User: The target is a TusE/DsrC/DsvC family sulfur relay protein from a Gammaproteobacteria bacterium.

Target sequence: MTNIEQNTSYSPTGNNDSSDRAREVENWNIEQLMHNADQHGVDISDHHLDVIHFLRDYYVENGWPKKTHELTRLLDKKFKHIGGKRYLHQLFPQGPLTQGAQLAGLPALYNVVDRSFGTAH

Starting nanobody, numbered sequentially along its chain: DVQLVESGGGVVQPGGSLRLSCVASGYSLFVSPAGWYRQAPGKEREKVAHINVVDETDYADSAKGRFTISRDESKNTVYLQMNSLRPEDTAAYYCRARDLSRRLEYWGQGTLVTVSS

Backbone model:
């Protein structure tokens, strides 16, 4: 009898285990972050750093969830103490998943509705 | 600089309880995988409890049902609630935090727990 395990996560770069994903993103650092944030008009706070750190370790350990709203729900739950997803959108005006992953040096998520519905840029 | 500081250790009778705390400075324990390890004299350091980035927990068999790891977002603190303590729980207890994406880890200096009559 063959056990079939449903695949609930993905890596956009094909890195299917945690060690490969860690190697993929290990060359990121605070200097790169500050440079990229300045270019995008984001003034990095401690709350930004917490979200970025969460996304980096989450991606390394799990990859991205195929159901992107699962990650939105996890972020809202994890950061409820500072205002949840409403505050996260204030921190990351272009979207906490889209802009957060970009600033965190992580591969982009597929099919993210992270900003106002139906709005591009 | 990153610092982890454990507290809450002490001397307790068998069947007693202790709550260990690990407070971080220069690093966020709120968003980091974290855990508790212990080392008895003459023994190897061993995992006791772990909490991952989404707050899922994992315990050594010797700790299951008696110990609970948790964290407090507002205090940048990770706890180990230890109940039904036994003499074999006597050890130095260490807090560990990890930055998985940078393959870094941090350790505290330890807090001593002694369980004796």
């Amino acid at each position: 009898m063959t056990n079939i395990e449903q695949n609930t996560s993905y890596s956009p770069t094909g890195n299917n285990d945690s060690s490969d994903r860690a190697r993929e993103v290990e060359n990121w650092n605070i200097e790169q972050l500050m440079h990229n944030a300045d270019q995008h008009g984001v003034d990095i706070s401690d709350h930004h750093l917490d979200v970025i750190h969460f996304l980096r370790d989450y991606y390394v350990e799990n990859g991205w969830p195929k159901k992107t709203h699962e990650l939105t729900r996890l972020l809202d739950k994890k950061f409820k103490h500072i205002g949840g997803k409403r505050y996260l959108h204030q921190l990351f005006p272009q979207g906490p998943l889209t802009q957060g992953a970009q600033l965190a040096g992580l591969p982009a998520l597929y099919n993210v509705v992270d900003r106002s519905f139906g709005t591009a840029h | 600089d990153v610092q982890l500081v454990e507290s809450g250790g002490g001397v307790v009778q068998p069947g007693g309880s202790l709550r260990l705390s690990c407070v971080a400075s220069g690093y966020s324990l709120f968003v980091s995988p974290a855990g508790w390890y212990r080392q008895a004299p003459g023994k190897e350091r061993e995992k006791v409890a772990h909490i991952n980035v989404v707050d899922e927990t994992d315990y050594a068999d010797s700790a299951k049902g008696r110990f609970t790891i948790s964290r407090d977002e507002s205090k940048n603190t990770v706890y180990l609630q230890m109940n039904s303590l036994r003499p074999e729980d006597t050890a130095a207890y260490y807090c560990r935090a990890r930055d998985l994406s940078r393959r870094l880890e941090y350790w505290g200096q330890g807090t001593l727990v002694t369980v004796s009559s």

Advisor: All structures and binding outcomes here are computed predictions, with no measurement to confirm them.

User: What does E105→D do in the binder's CDR3?

Advisor: Predicted affinity is essentially unchanged. Neither acidic side chain makes a lasting contact with the target, although binder V53 now touches target D57. The starting sequence remains the working design.

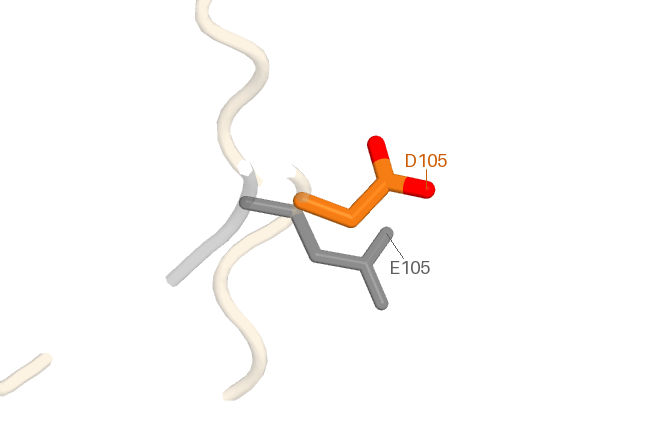
E105→D, with no target residue near enough to draw; close-ups show old side chains in gray, new ones in orange and target residues in blue. Only one of the repeated predictions is pictured each time, with dashes for its possible hydrogen bonds; the text goes by what most predictions agree on, which may be fewer bonds.

User: What about S101→K, also in CDR3?

Advisor: It is predicted to impair binding severely. The serine lies against target R56 and hydrogen-bonds to it, with a backbone hydrogen bond to D57 as well. Lysine yields no reliable model of the complex. Its length, or its positive charge beside R56, may be responsible. Serine stays.

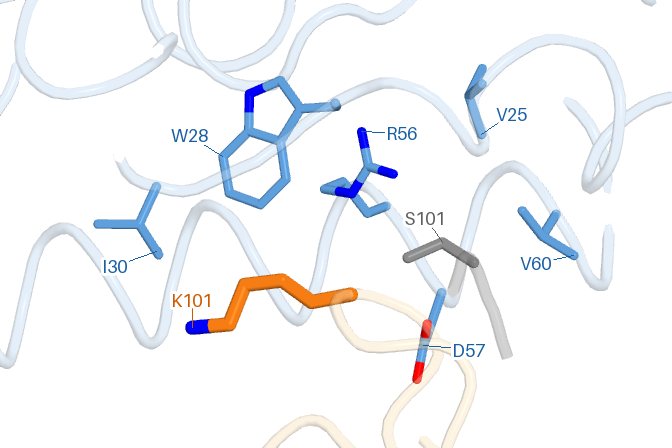
S101→K overlaid on the earlier pose, near target R56 and D57.

User: And Y27→R in CDR1?

Advisor: Predicted affinity increases. The tyrosine rests against target H53 and hydrogen-bonds to it, whereas arginine forms a salt bridge with target D57. Pairing a positive charge with that acid plausibly outweighs the lost contacts. R27 joins the working design.

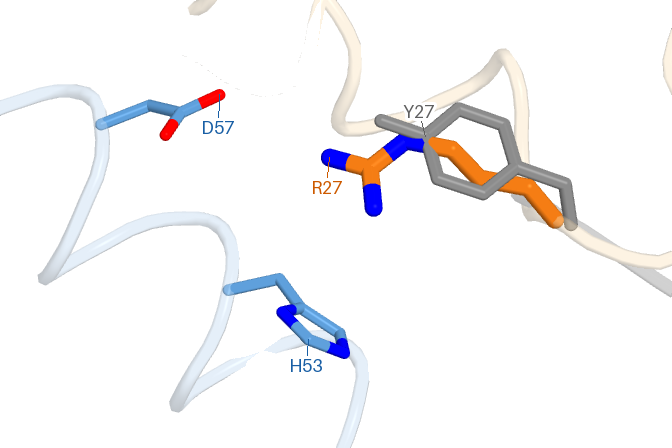
Y27→R with target H53 and D57.

User: How does P33→L + S101→K fare?

Advisor: Predicted affinity decreases sharply, and the pair is dropped. Binder P33, in CDR1, only grazes target D57, while S101 bonds to R56 and D57. The variant has no dependable pose. Lysine alone was already that damaging, so this says little about leucine.

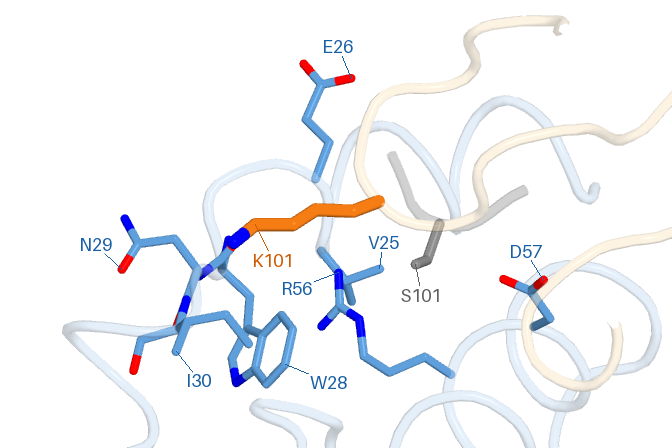
S101→K overlaid on the earlier pose, with target residues including E26, R56 and D57.

User: What happens with S101→R?

Advisor: A large decrease in affinity is predicted. The serine's hydrogen-bonded arrangement gives way to a complex that cannot be placed with confidence. Arginine could in principle pair with target D57, but it also brings bulk and like charge next to R56. It is not kept.

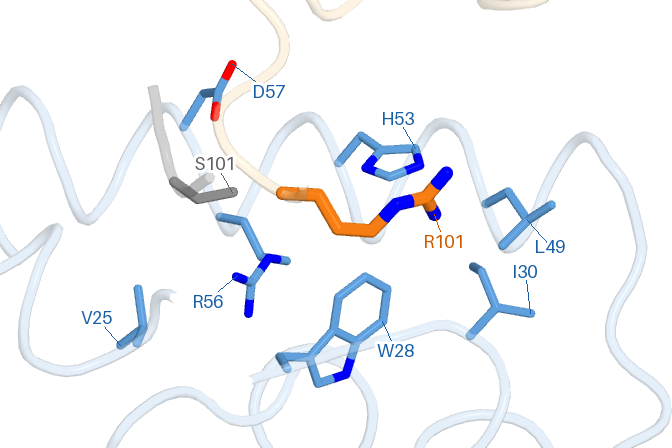
S101→R overlaid on the earlier pose, near target H53, R56 and D57.

User: And S101→K alone, now that the binder carries R27?

Advisor: This too is predicted to impair binding greatly. Again no trustworthy pose emerges, so R27 does not appear to compensate for replacing the serine at target R56 and D57. The working design stands.

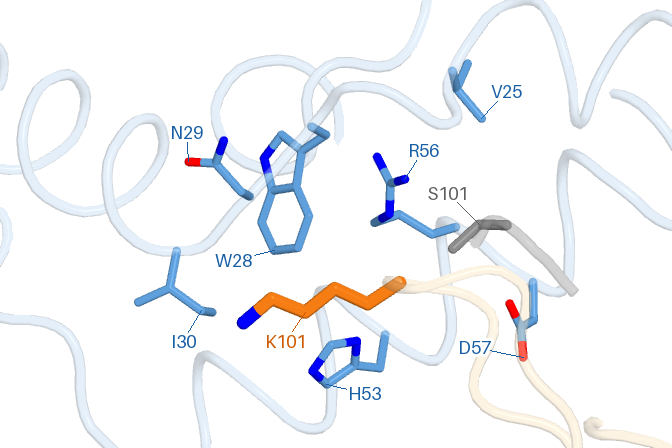
S101→K overlaid on the earlier pose, among target W28, H53, R56 and D57.

User: What does L100→M + S101→Q + R102→H do to CDR3?

Advisor: Predicted affinity decreases steeply, so none is kept. Binder L100 lies across target D57, V60 and E61, but methionine touches only D57. Glutamine preserves the hydrogen bond to R56, yet the backbone bonds from positions 100 and 101 to D57 disappear. Histidine loses the arginine's faint contacts. The loop seems less well seated, though no single change can be blamed.

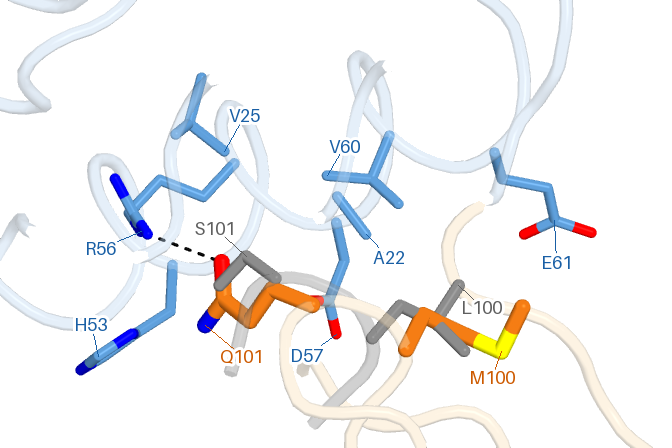
S101→Q and L100→M with target R56, D57, V60 and E61.

User: What about S101→Q by itself?

Advisor: It is predicted to impair binding heavily and is set aside. Glutamine still touches target R56, but hydrogen-bonds to H53 instead, and the backbone bond to D57 is gone. Since glutamine is neutral, charge cannot be the whole explanation at this position. Size probably matters.

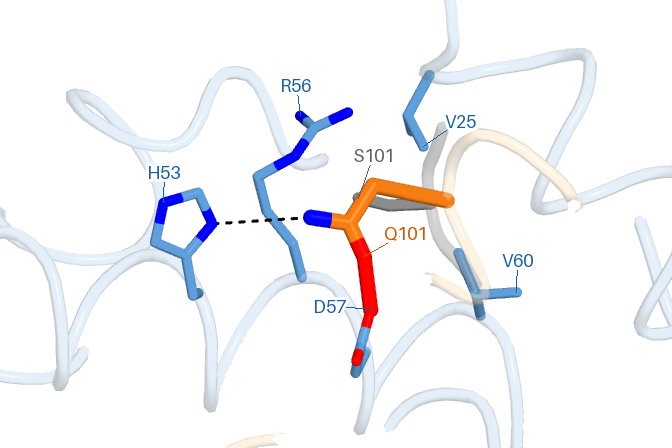
S101→Q with target H53, R56 and D57.

User: And S101→F?

Advisor: Predicted affinity decreases greatly, with no credible pose to inspect. Phenylalanine is much larger than serine and has no hydroxyl to offer target R56, which fits the idea of a tight, polar site. The binder keeps S101.

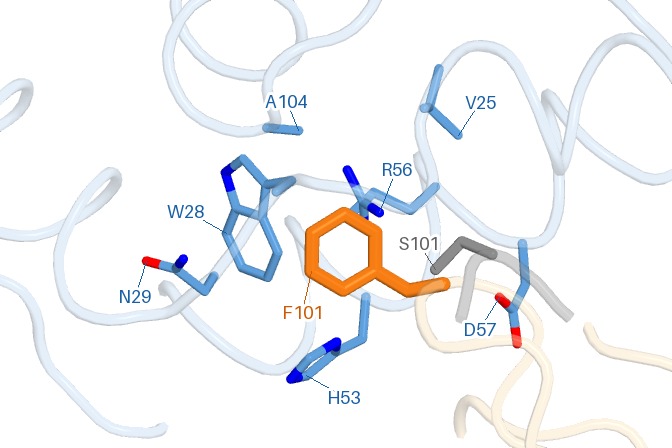
S101→F overlaid on the earlier pose, near target W28, H53, R56 and D57.

User: How does V54→I + S101→E + R103→W turn out?

Advisor: The set is predicted to impair binding severely and is discarded. Binder V54, in CDR2, normally nestles against target F54, Y58 and L74. Binder R103 touches A22, hydrogen-bonds to S19 and forms a salt bridge with E26. The variant's pose is too uncertain to read. Glutamate might have complemented target R56, but its effect cannot be separated from the others.

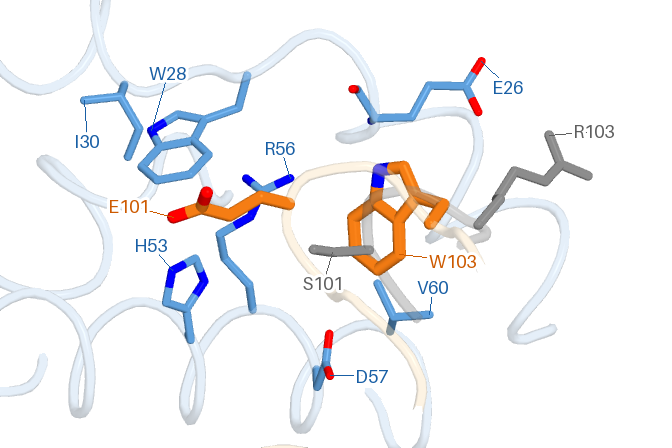
S101→E and R103→W overlaid on the earlier pose, near target E26, R56 and D57.

User: What does V53→I do in CDR2?

Advisor: Predicted affinity stays about level. Isoleucine retains the valine's contacts with target F54 and Y58 and its backbone hydrogen bond to K78, and also reaches D57. Elsewhere, binder S28 gains a hydrogen bond to D50, while binder V54 loses touch with Y58 and L100 with V60. These shifts may cancel out. Valine stays.

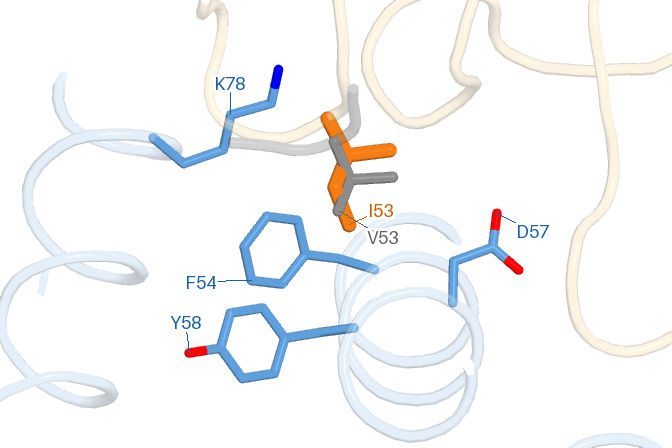
V53→I with target F54, D57, Y58 and K78.

User: What about L100→G + S101→Y?

Advisor: A large decrease in predicted affinity rules this pair out. Glycine only skims the target, without the leucine's hold on D57, V60 and E61. Tyrosine lies against target W28, I30 and H53 instead of bonding to R56 and D57. Binder R27 also loses its salt bridge. The new aromatic contacts apparently do not make up for these losses.

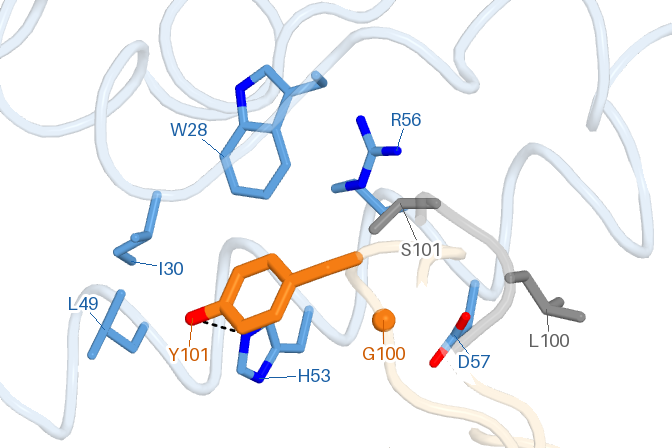
S101→Y and L100→G, with the old binder overlaid on the new pose, near target W28, I30, H53 and D57.

User: And V31→M + V53→M + R103→E?

Advisor: Together they are predicted to impair binding greatly, and none is carried forward. Binder M31, in CDR1, keeps the valine's contacts with target D50, F54 and F79. M53 still meets F54 and Y58 but lacks the backbone bond to K78. E103 gives up the bond to S19 and the salt bridge to E26. Binder F30 also comes away from K78, and R27 loses its salt bridge with D57. Any of these losses could contribute.

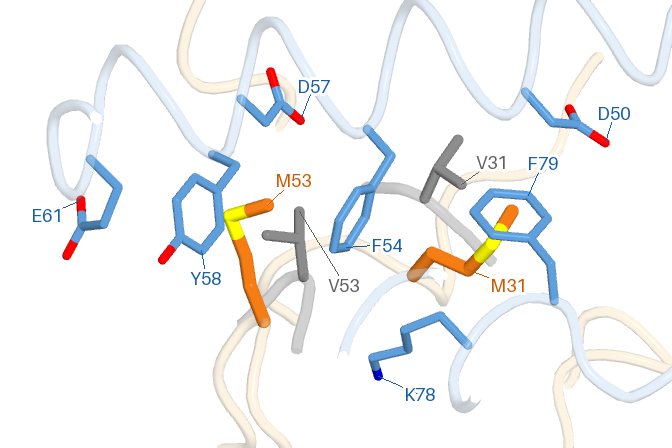
V53→M and V31→M with target D50, F54, Y58, K78 and F79.

User: How does S28→V + L100→F + R102→K do?

Advisor: Predicted affinity decreases sharply, and the binder's placement becomes uncertain. Binder S28, in CDR1, only brushes target D50, and R102 is similarly peripheral, whereas L100 sits firmly on D57, V60 and E61. That makes phenylalanine a reasonable suspect, though the trial does not isolate it. The working design is unchanged.

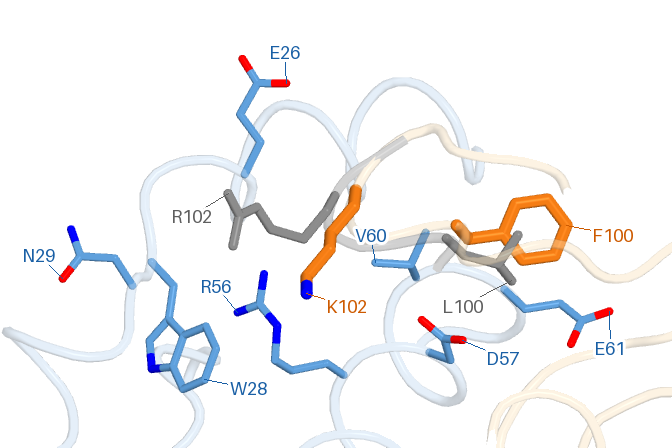
L100→F and R102→K with target residues including R56, D57, V60 and E61.

User: What happens with F30→W + N52→S?

Advisor: The pair is predicted to improve binding. In CDR1, tryptophan keeps the phenylalanine's contacts with target K78, F79 and H81 and the backbone bond to K78, and extends to D50. In CDR2, serine just grazes E61, as asparagine did. Binder S28 and S32 gain hydrogen bonds to D50 and D57, and R27 now rests on H53, although binder V54 leaves target F54. The broader ring is a plausible cause, but neither change is tried alone. Both enter the working design.

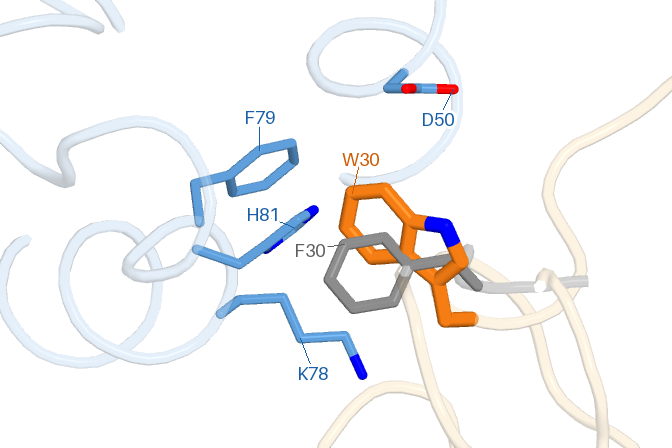
F30→W with target D50, K78, F79 and H81.

User: And R27→Y + R98→Q + R102→K?

Advisor: Predicted affinity increases, and all three are kept. The restored tyrosine lies against target H53, without the arginine's hydrogen bond there or its salt bridge to D57. In CDR3, Q98 only skims D57, like the arginine before it, and K102 makes no lasting contact. Binder S101 gains a hydrogen bond to D57 as S32 loses its own. These contacts do not readily explain the gain. Arginine was favored at 27 earlier, so either context matters or the other changes outweigh its loss.

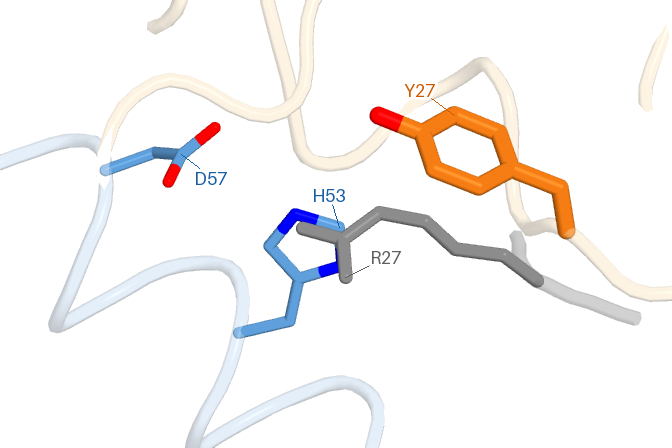
R27→Y with target H53 and D57.

User: What does L100→Y do?

Advisor: It is predicted to impair binding severely. Tyrosine keeps the backbone bond to target D57 and the contacts with V60 and E61, but no longer nestles against D57. Binder P33 now touches D57, while V53 leaves it and V31 loses target D50 and F54. The larger ring may disturb how the neighboring loops sit. Leucine stays.

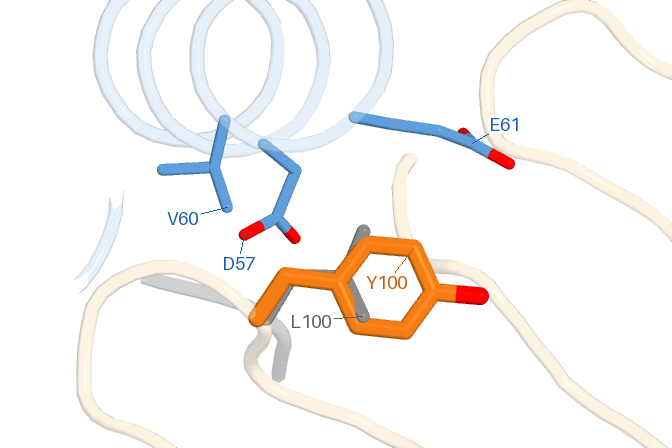
L100→Y with target D57, V60 and E61.

User: Which design comes out best overall?

Advisor: The working design, with F30→W + N52→S + R98→Q + R102→K relative to the start and tyrosine back at 27. Its predicted affinity is far higher than the starting nanobody's, and its interface is modelled with confidence.

Its sequence is: DVQLVESGGGVVQPGGSLRLSCVASGYSLWVSPAGWYRQAPGKEREKVAHISVVDETDYADSAKGRFTISRDESKNTVYLQMNSLRPEDTAAYYCRAQDLSKRLEYWGQGTLVTVSS

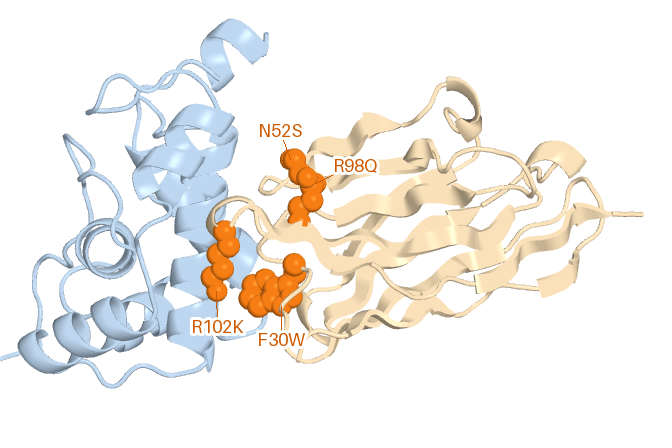
The whole final complex, with the target in pale blue, the binder in pale orange and side chains that differ from the start as orange spheres.

User: So what does this target want from a binder?

Advisor: The predictions favor a close fit along the target's helical stretch from D50 to E61. Binder position 101 is best as a small, polar serine that hydrogen-bonds to R56 and D57. Position 100 favors leucine, lying over D57, V60 and E61 with a backbone bond to D57.

The target's F54, Y58 and L74 are covered by compact hydrophobic side chains, the binder's valines at 31, 53 and 54, with isoleucine tolerated at 53. A large aromatic at binder position 30 suits the patch around K78, F79 and H81, and tryptophan is favored in combination with S52. Position 27, beside H53, accepts tyrosine or arginine. The best design also retains salt bridges from binder D55 to target K78 and from binder R103 to target E26, though neither is tested in isolation.

The predictions argue against larger residues at 101, whether basic, neutral polar or aromatic, and against tyrosine at 100. Every combination that replaces L100 or R103 also fares much worse, though each includes other changes.